Scientist: The target is a bacterial HicB family antitoxin from a type II toxin-antitoxin system: MRYKYTAKYTKIPSGYMGQIIEWQEVITEGKSLRECRFLLEDALNEMILAYQQQGKTIPLNDEDIIETLSIEVA

The starting design is an antibody Fv: VH: DVQLVESGGGLVQPGGSRKLSCAASGFTSSIRHMHWVRQAPEMGLEWVAYISYDGSDKYYGDTVKGRFTISRDNPKNTLFLQMTSLRSEDTAMYYCARNYSVSVGRFGGMGYWGQGTSVTVSS VL: NIMLTQSPSSLAVSAGERVTMSCKSTQSLFHKDFNLNLLAWYQQKPGQSPKLLIYWASFQASGVPDRFTGSGSGTDFTLTINSVQPEDLAVYYCHQSYDLHTFGGGTKLEIK

Predicted complex (target, then binder):
């Protein structure tokens, strides 16, 4: 079963904080972006499995499209 | 099916040494931060030590710093606590614990606990 | 060193009653970079290992009944059990992870 989520990474003094936008309870940290991403994916997978075992509704992406626009202003 | 099983406890004389083990299953231990926590008879919980998922960071409680060493063998999914210079006040049930997956690194809750192994320091 | 003071040290209530217990920290547990209060609550039933109930002051751990809620921020935190059940007989500990780790002294809950 495949689930799609949006991760946000924020630079912090100790490295990076990672959070799942659709499931804000899923947060982790790492000393590098690669480490933070690795740990966030693991936390997300464990939460999905835990909610499935309990029959809880898993928060899902609602098919939102997120886009970064780059604009140059004169 | 996360399981943590401690072993290596028992009776030891003051000044002696002992190495505790914690066997992990149901998850890949190399992706989880781990702790040792102890509980003296009829007392509360006392945090003993922390080790990061890859072993790069280690921290100790003030009462054991310099005497205890935490380590891990990730290929074998095993956590260790090497105790030296043992004192009567080290008598306790020793638990290994794993961070809850949504915890923020070393700043999170301990989501999974073993059954404990008892250490008694007595002459 | 951050110290945690739990109150009351013990209490007894009837099944179905609402229970609150307090954990107070000598320093703020709010971490500004994460925007989180780094406090957790554990339940330890007689003869058992501790079980995580609440993390980050108010987030319920997986598998924990909805009747357990955490609240508070900074230095003052509360665990609430909305309708106490007989199986809730336990000692409840708070735990800070802001600077290393410290547990409170515990609150023993008995059911009349």
């Amino acid at each position: 079963m495949r689930y799609k989520y949006t991760a946000k990474y924020t630079k912090i003094p100790s490295g990076y904080m990672g959070q799942i936008i659709e499931w804000q309870e899923v947060i982790t940290e790492g000393k590098s972006l690669r480490e933070c991403r690795f740990l966030l994916e693991d936390a997300l997978n464990e939460m999905i499995l835990a909610y499935q075992q309990q029959g809880k509704t898993i928060p899902l992406n609602d098919e939102d499209i997120i886009e970064t626009l780059s604009i140059e202003v004169a | 099916d996360v399981q943590l099983v401690e072993s290596g406890g028992g009776l030891v004389q003051p000044g002696g040494s002992r190495k505790l083990s914690c066997a992990a299953s149901g998850f890949t231990s190399s992706i989880r931060h781990m702790h040792w926590v102890r509980q003296a008879p009829e007392m509360g919980l006392e945090w003993v030590a922390y080790i990061s998922y890859d072993g790069s960071d280690k921290y100790y409680g003030d009462t054991v710093k310099g005497r205890f060493t935490i380590s891990r063998d990730n290929p074998k999914n095993t956590l260790f606590l090497q105790m030296t210079s043992l004192r009567s006040e080290d008598t306790a049930m020793y638990y290994c614990a794993r961070n809850y997956s949504v915890s923020v690194g070393r700043f999170g809750g301990m989501g999974y606990w073993g059954q404990g192994t008892s250490v008694t320091v007595s002459s | 060193n951050i110290m945690l003071t739990q109150s009351p040290s013990s209490l007894a209530v009837s099944a179905g009653e609402r229970v609150t217990m307090s954990c107070k920290s000598t320093q703020s547990l709010f971490h500004k970079d994460f925007n989180l209060n780094l406090l957790a609550w554990y339940q330890q039933k007689p003869g058992q290992s501790p079980k995580l109930l609440i993390y980050w002051a108010s987030f319920q751990a997986s598998g924990v009944p909805d009747r357990f809620t955490g609240s508070g921020s900074g230095t003052d935190f509360t665990l609430t059990i909305n309708s106490v059940q007989p199986e809730d007989l336990a000692v409840y500990y708070c735990h800070q992870s802001y600077d290393l780790h410290t547990f409170g002294g515990g609150t023993k809950l008995e059911i009349k």

How does it sit on the target?

Colleague: Everything I say about structure and binding comes from computation, not measurement. H: and L: mark the antibody's heavy and light chains, unprefixed residues are the target's, and numbering runs sequentially along each chain.

H:Arg32 forms salt bridges with the target's helical Asp42 and Glu46, and H:Arg98 also pairs with Glu46. CDR-H2 meets Lys31, Glu35 and Leu39, while CDR-H3 lies against Met47 and the stretch from Glu25 to Glu29. The light chain shares that stretch and also reaches Ile12, Met17 and Gln54.

Scientist: Up, down or flat: how does H:Ile31→Pro affect binding?

Colleague: Flat, in the prediction. This CDR-H1 isoleucine rests against target Phe38 and Asp42, whereas proline makes no lasting contact. Hydrogen bonds appear from H:Asp1 to Gln53 and from H:Ser30 to Asp42, while the one from H:Ser101 to Glu46 goes. Gains and losses may cancel, and the starting design remains the parent sequence.

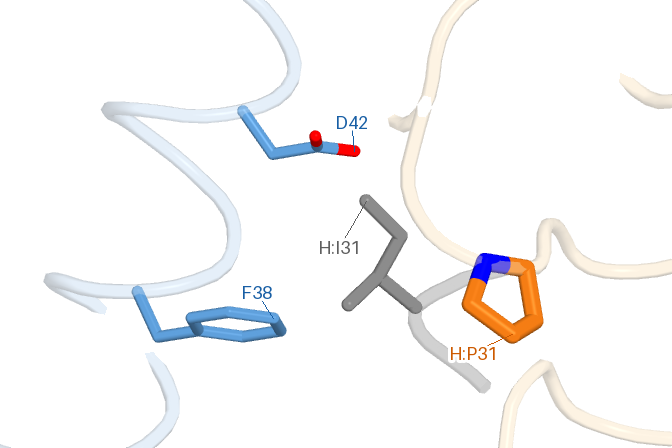
H:Ile31→Pro beside target Phe38 and Asp42, with the old side chain gray, the new one orange and target residues blue. These views use one predicted model apiece and draw its polar contacts as dashes; the text counts only contacts that most of the models share.

Scientist: Is the H:Ile31→Thr/H:Tyr112→Gln mutant worth pursuing?

Colleague: Not for predicted binding, which is about unchanged. Threonine keeps the contact with Phe38 but not Asp42, and H:Tyr53 also settles against Phe38. In CDR-H3, glutamine loses the tyrosine's hydrogen bond to Glu46, and H:Ser101 loses its own. Those neutral bonds seem dispensable here. Neither edit is kept.

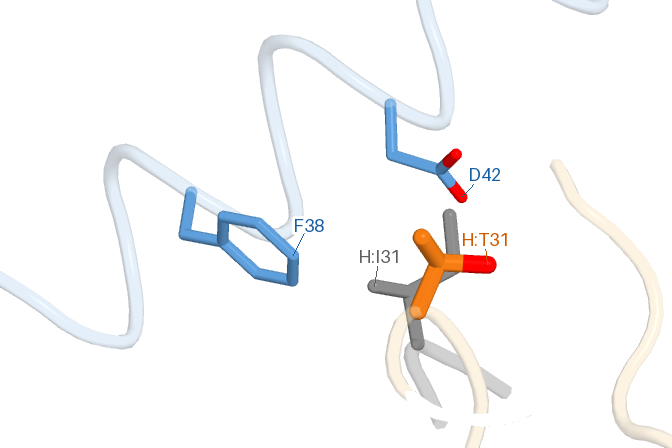
H:Ile31→Thr beside target Phe38 and Asp42.

Scientist: So if I introduce L:Ser62→Asp, does binding go down?

Colleague: No, it is predicted to hold steady. This CDR-L2 position trades a hydrogen bond to target Gln54 for a salt bridge with Lys56. One polar contact apparently serves about as well as the other, so the parent sequence stands.

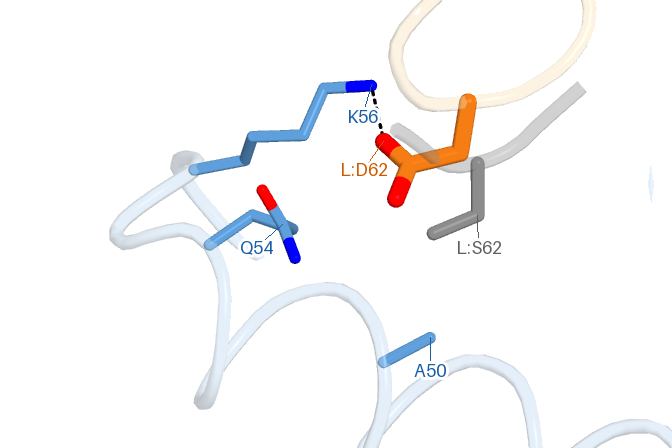
L:Ser62→Asp with target Ala50, Gln54 and Lys56.

Scientist: Hypothetically, would H:Val104→Leu make binding worse or better?

Colleague: Better, as modelled. Valine in this CDR-H3 position touches Ile27 and Glu29 on a target strand, and the longer leucine reaches Thr28 too. H:Ser103 gains a backbone hydrogen bond to Thr28, while H:Phe107 leaves Glu29. The loop may sit better along the strand, though leucine's own packing need not be the cause. The edit joins the parent sequence.

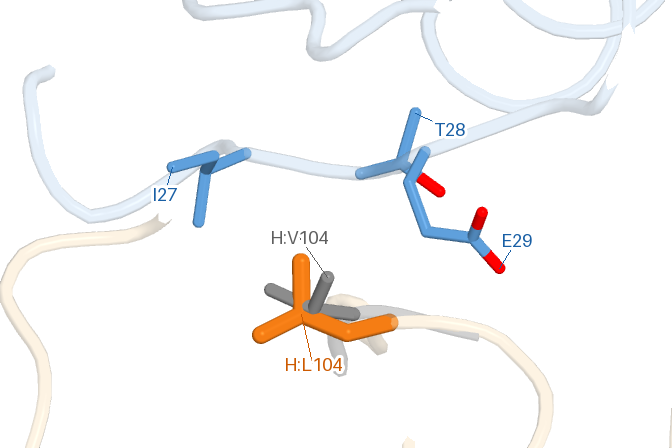
H:Val104→Leu with target Ile27, Thr28 and Glu29.

Scientist: Does H:Arg32→Lys send binding up or down, or leave it flat?

Colleague: The prediction is flat. Lysine preserves this CDR-H1 salt bridge with target Asp42, and H:Ser29 adds a hydrogen bond to the same residue. Either positive side chain seems to suit the acidic helix. The parent sequence is unchanged.

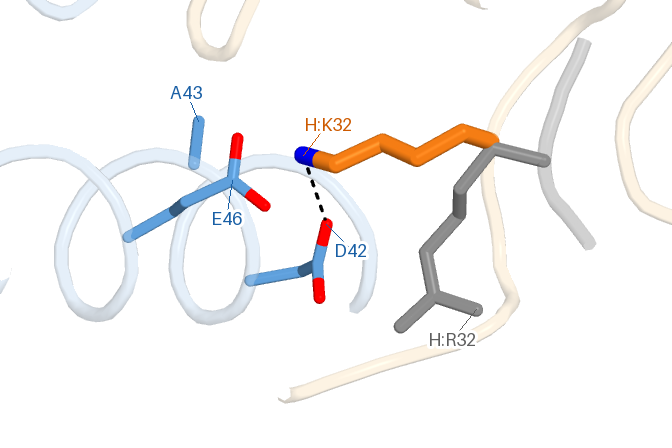
H:Arg32→Lys near target Asp42, Ala43 and Glu46.

Scientist: Is L:Ser62→Val worth pursuing for binding?

Colleague: Yes, it is predicted to bind better. Serine's hydrogen bond to Gln54 gives way to valine nestling against Ala50, Tyr51 and Gln54, and H:Arg32 adds packing against Asp42. The target's methyl group and aromatic ring offer a nonpolar patch, which probably suits a small hydrophobic side chain more than a hydroxyl. Valine is carried forward.

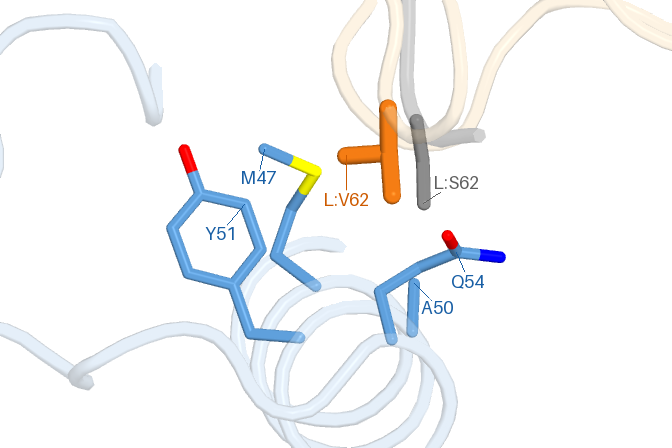
L:Ser62→Val with target Met47, Ala50, Tyr51 and Gln54.

Scientist: If I add H:Gly105→Lys, does binding drop?

Colleague: No, computed binding holds steady. The CDR-H3 glycine only grazes target Glu29. Lysine lies against it, but brings a positive charge close to target Lys31. H:Arg32 also loses its packing against Asp42, as does H:Tyr53 against Phe38. These costs may offset the new contact, and glycine stays.

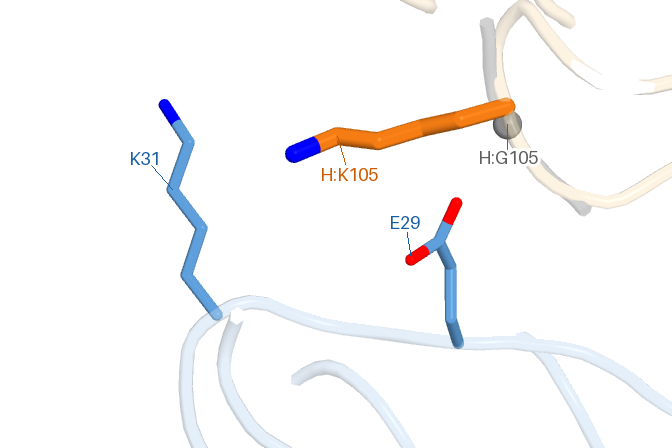
H:Gly105→Lys near target Glu29 and Lys31.

Scientist: Would H:Tyr100→Arg make this a worse binder or a better one?

Colleague: Far worse, according to the prediction. Either residue at this CDR-H3 position only brushes target Met47, so direct contacts don't explain the size of the drop. Elsewhere, H:Arg32 loses its hydrogen bond to the Asp42 backbone and its packing against Glu46, and H:Ser101 leaves Met47, although L:Tyr55 gains a hydrogen bond to Glu25. The aromatic ring may support the loop in a way that flexible, charged arginine cannot. Tyrosine stays.

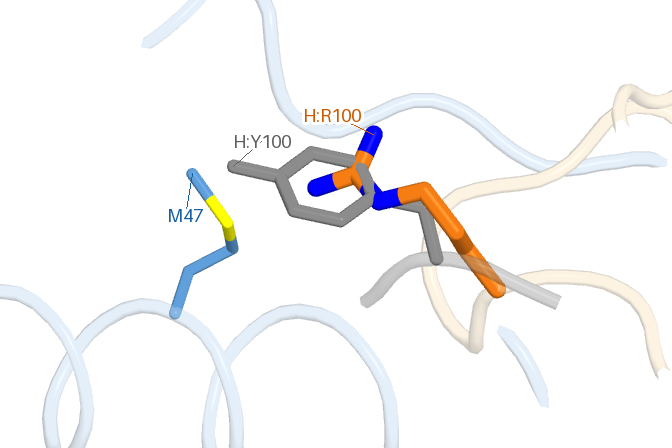
H:Tyr100→Arg beside target Met47.

Scientist: Up, down or flat for H:Arg32→Lys/H:Ser101→Pro?

Colleague: Predicted binding goes up. Lysine keeps the salt bridges with Asp42 and Glu46, without arginine's packing or backbone hydrogen bond. Proline in CDR-H3 gives up serine's hydrogen bond to Glu46 but still rests on Glu46 and Met47. L:Tyr55 gains a hydrogen bond to Glu25, and H:Tyr112 loses its bond to Glu46.

Proline may stiffen the loop in a useful shape. Lysine alone is neutral in an earlier parent sequence, but no mutant isolates proline, so the credit goes to the pair. Both are kept.

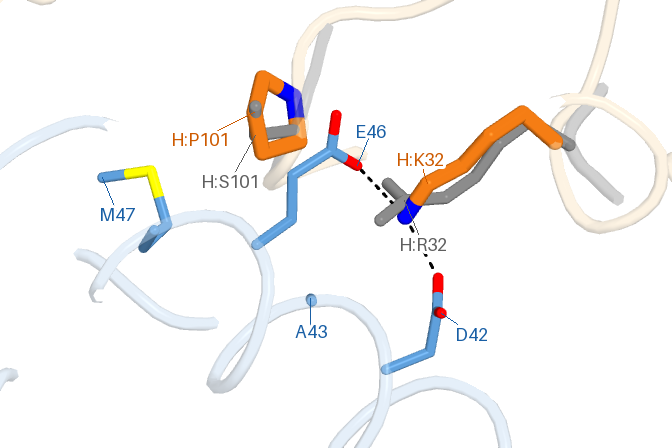
H:Arg32→Lys/H:Ser101→Pro with target Asp42, Ala43, Glu46 and Met47.

Scientist: Is the reversion L:Val62→Ser worth pursuing?

Colleague: No, it is expected to bind worse. Valine sits against Ala50, Tyr51 and Gln54, whereas serine merely skims them and Lys56. This supports the idea that nonpolar packing matters here, and valine remains.

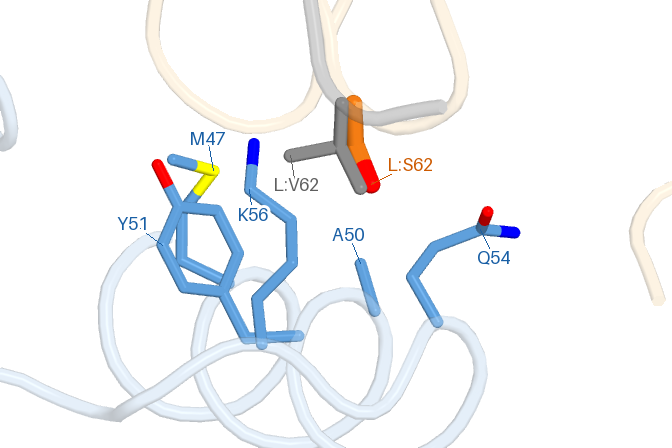
L:Val62→Ser with target Ala50, Tyr51, Gln54 and Lys56.

Scientist: So with H:Asp57→Val, does binding go down?

Colleague: No, it holds steady in the model. The CDR-H2 aspartate pairs with target Lys31, while valine finds no stable partner. H:Ile31 gains contact with Phe38. The salt bridge may contribute little overall, as often happens when water competes for the charges. The edit is not kept.

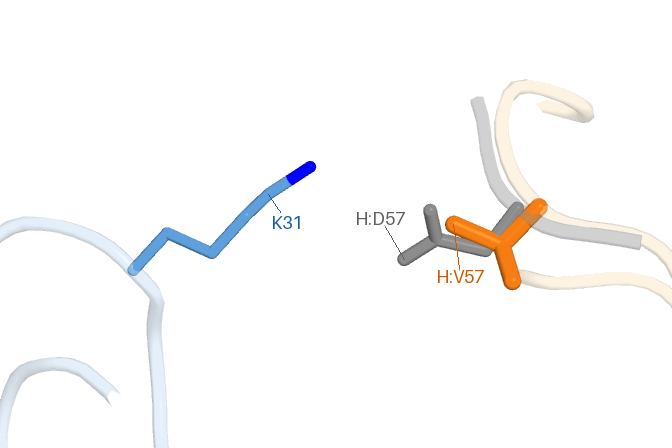
H:Asp57→Val beside target Lys31.

Scientist: Hypothetically, is binding worse or better with H:Leu104→Ile?

Colleague: Neither, as predicted. Isoleucine keeps Ile27 and Glu29 but loses Thr28, perhaps because it branches closer to the backbone. L:Asp33 also leaves target Ile12. Neither lost contact looks essential, and leucine stays.

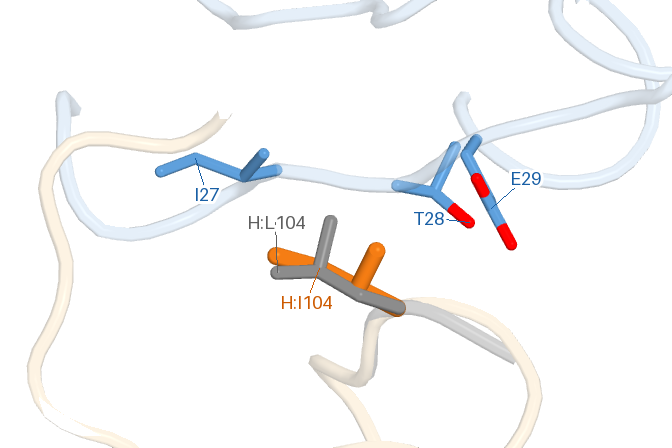
H:Leu104→Ile with target Ile27, Thr28 and Glu29.

Scientist: How does L:Tyr55→Lys/L:Val62→Lys affect binding: up, down or flat?

Colleague: Down, in the prediction. At framework position 55, lysine replaces a hydrogen bond to Glu25 with packing and a salt bridge. At 62, lysine keeps Ala50 but loses Tyr51 and Gln54. H:Val102 gains contact with Glu25, but H:Tyr100 leaves Met47, H:Leu104 leaves Glu29 and L:Phe59 leaves Glu25. Lost packing plausibly outweighs the new charge pair, though neither edit can be blamed alone. Both are set aside.

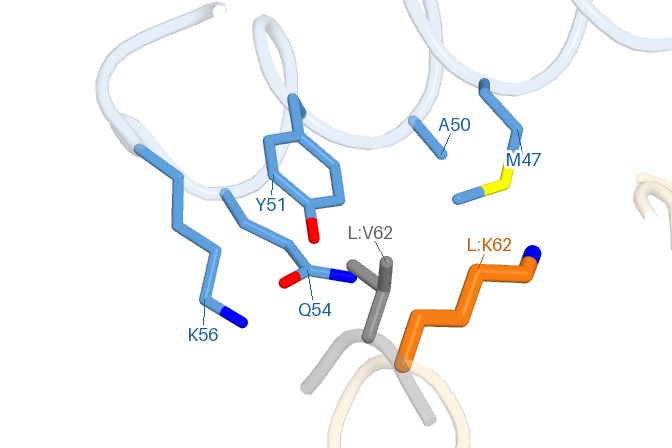
L:Val62→Lys with target Ala50, Tyr51, Gln54 and Lys56.

Scientist: Is the H:Arg98→Tyr mutant worth following up?

Colleague: No, its predicted binding is worse. This CDR-H3 salt bridge with Glu46 becomes a hydrogen bond, and H:Pro101 loses contact with Glu46, while L:Trp56 gains contact with Glu25. A neutral hydroxyl seems a poor substitute for positive charge beside that carboxylate. Arginine stays.

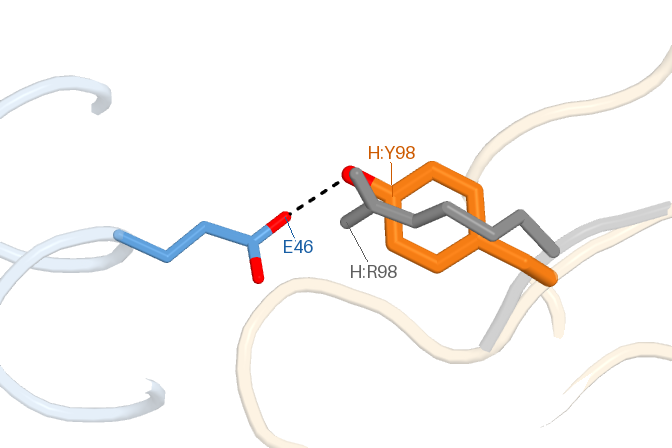
H:Arg98→Tyr beside target Glu46.

Scientist: If I introduce H:Leu104→Ser, does binding fall?

Colleague: No, it is computed to stay level. Leucine covers Ile27, Thr28 and Glu29, while serine hardly reaches the last two. However, H:Phe107 now meets Glu29 and L:Phe34 meets Ile27, and H:Ile31 replaces H:Tyr53 against Phe38. Aromatic neighbours may compensate along the strand, so this parent sequence does not seem to need a large side chain here. With no gain, it keeps leucine.

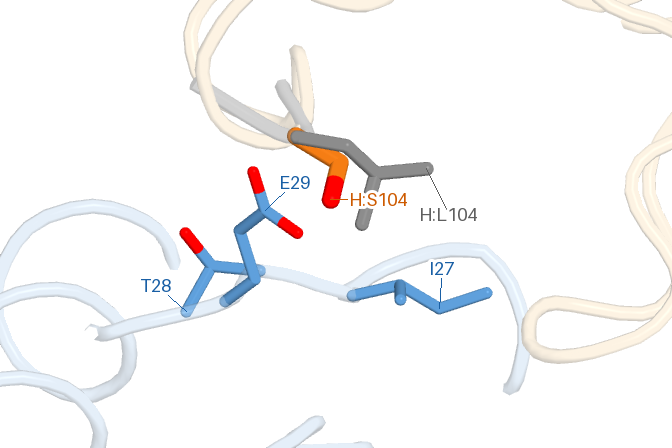
H:Leu104→Ser with target Ile27, Thr28 and Glu29.

Scientist: Would H:Val102→Tyr/L:Leu36→Met make binding worse or better?

Colleague: Worse, as modelled. Tyrosine in CDR-H3 keeps valine's contacts with Val26 and Met47 and adds Glu25. Methionine in CDR-L1 loses leucine's faint touch on Ile27. L:Trp56 gains Glu25, but H:Tyr100 leaves Met47, H:Leu104 leaves Glu29 and L:Tyr55 loses its hydrogen bond to Glu25. The bulky ring may displace its neighbours, though the methionine could also be responsible. Neither edit is kept.

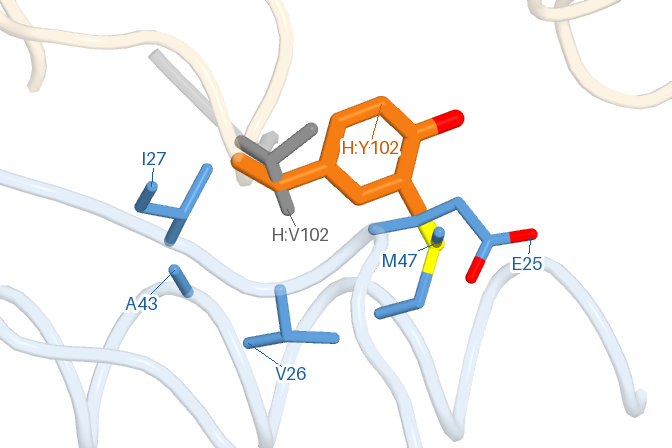
H:Val102→Tyr with target Glu25, Val26, Ile27, Ala43 and Met47.

Scientist: Up, down or flat: what does H:Asp54→His do to binding?

Colleague: Flat, by prediction. The CDR-H2 aspartate sits near target Glu35, another negative charge. Histidine removes that pairing but scarcely contacts Glu35. The repulsion is probably mild, and the parent sequence stands.

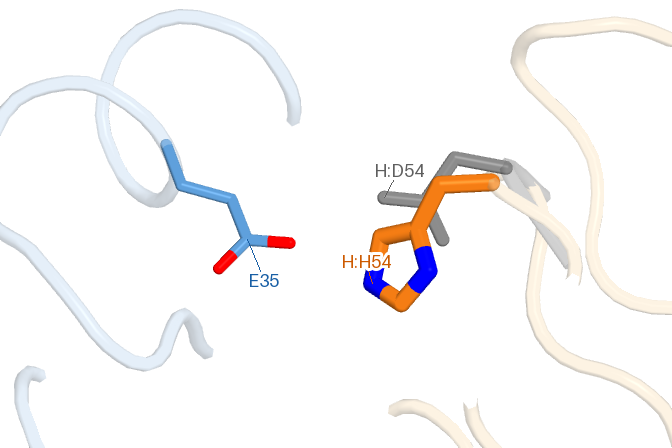
H:Asp54→His beside target Glu35.

Scientist: Which design comes out best overall?

Colleague: The one carrying H:Arg32→Lys/H:Ser101→Pro/H:Val104→Leu/L:Ser62→Val. It is predicted to bind far better than the start, with moderate confidence in the modelled interface. Its sequence is: VH: DVQLVESGGGLVQPGGSRKLSCAASGFTSSIKHMHWVRQAPEMGLEWVAYISYDGSDKYYGDTVKGRFTISRDNPKNTLFLQMTSLRSEDTAMYYCARNYPVSLGRFGGMGYWGQGTSVTVSS VL: NIMLTQSPSSLAVSAGERVTMSCKSTQSLFHKDFNLNLLAWYQQKPGQSPKLLIYWASFQAVGVPDRFTGSGSGTDFTLTINSVQPEDLAVYYCHQSYDLHTFGGGTKLEIK

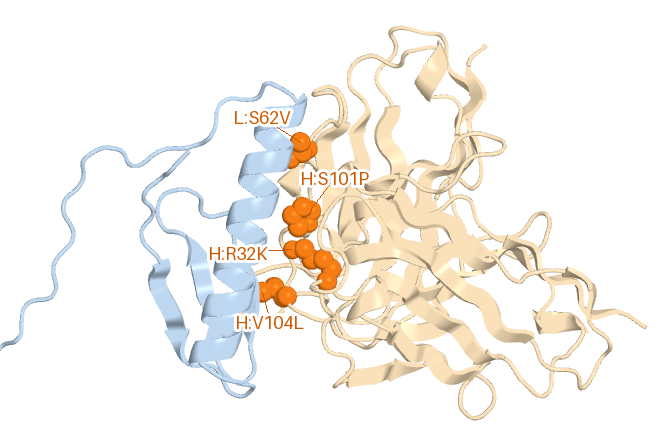
The whole final complex, with the target pale blue, the binder pale orange and side chains that differ from the start as orange spheres.

Scientist: So what does this target want from a binder?

Colleague: The predictions favor positive charge facing target Asp42 and Glu46, from lysine or arginine at H:32 and arginine at H:98. Around Met47, they favor aromatic H:Tyr100 and compact H:Val102, with H:Pro101 alongside H:Lys32. At L:62, they prefer a small hydrophobic side chain against Ala50 and Tyr51. Leucine suits H:104 along the target strand, although isoleucine and serine do about as well once the other edits are present. H:31, H:54, H:57 and H:105 tolerate the replacements tried.

They argue most strongly against arginine at H:100, and also against tyrosine at H:98 and serine at L:62. The paired lysines at L:55 and L:62 are disfavored too, as is H:Tyr102 with L:Met36. New salt bridges away from the acidic helix bring no predicted gain in these mutants, so the predictions favor preserving the charge pairs on that helix and the nonpolar packing beside them.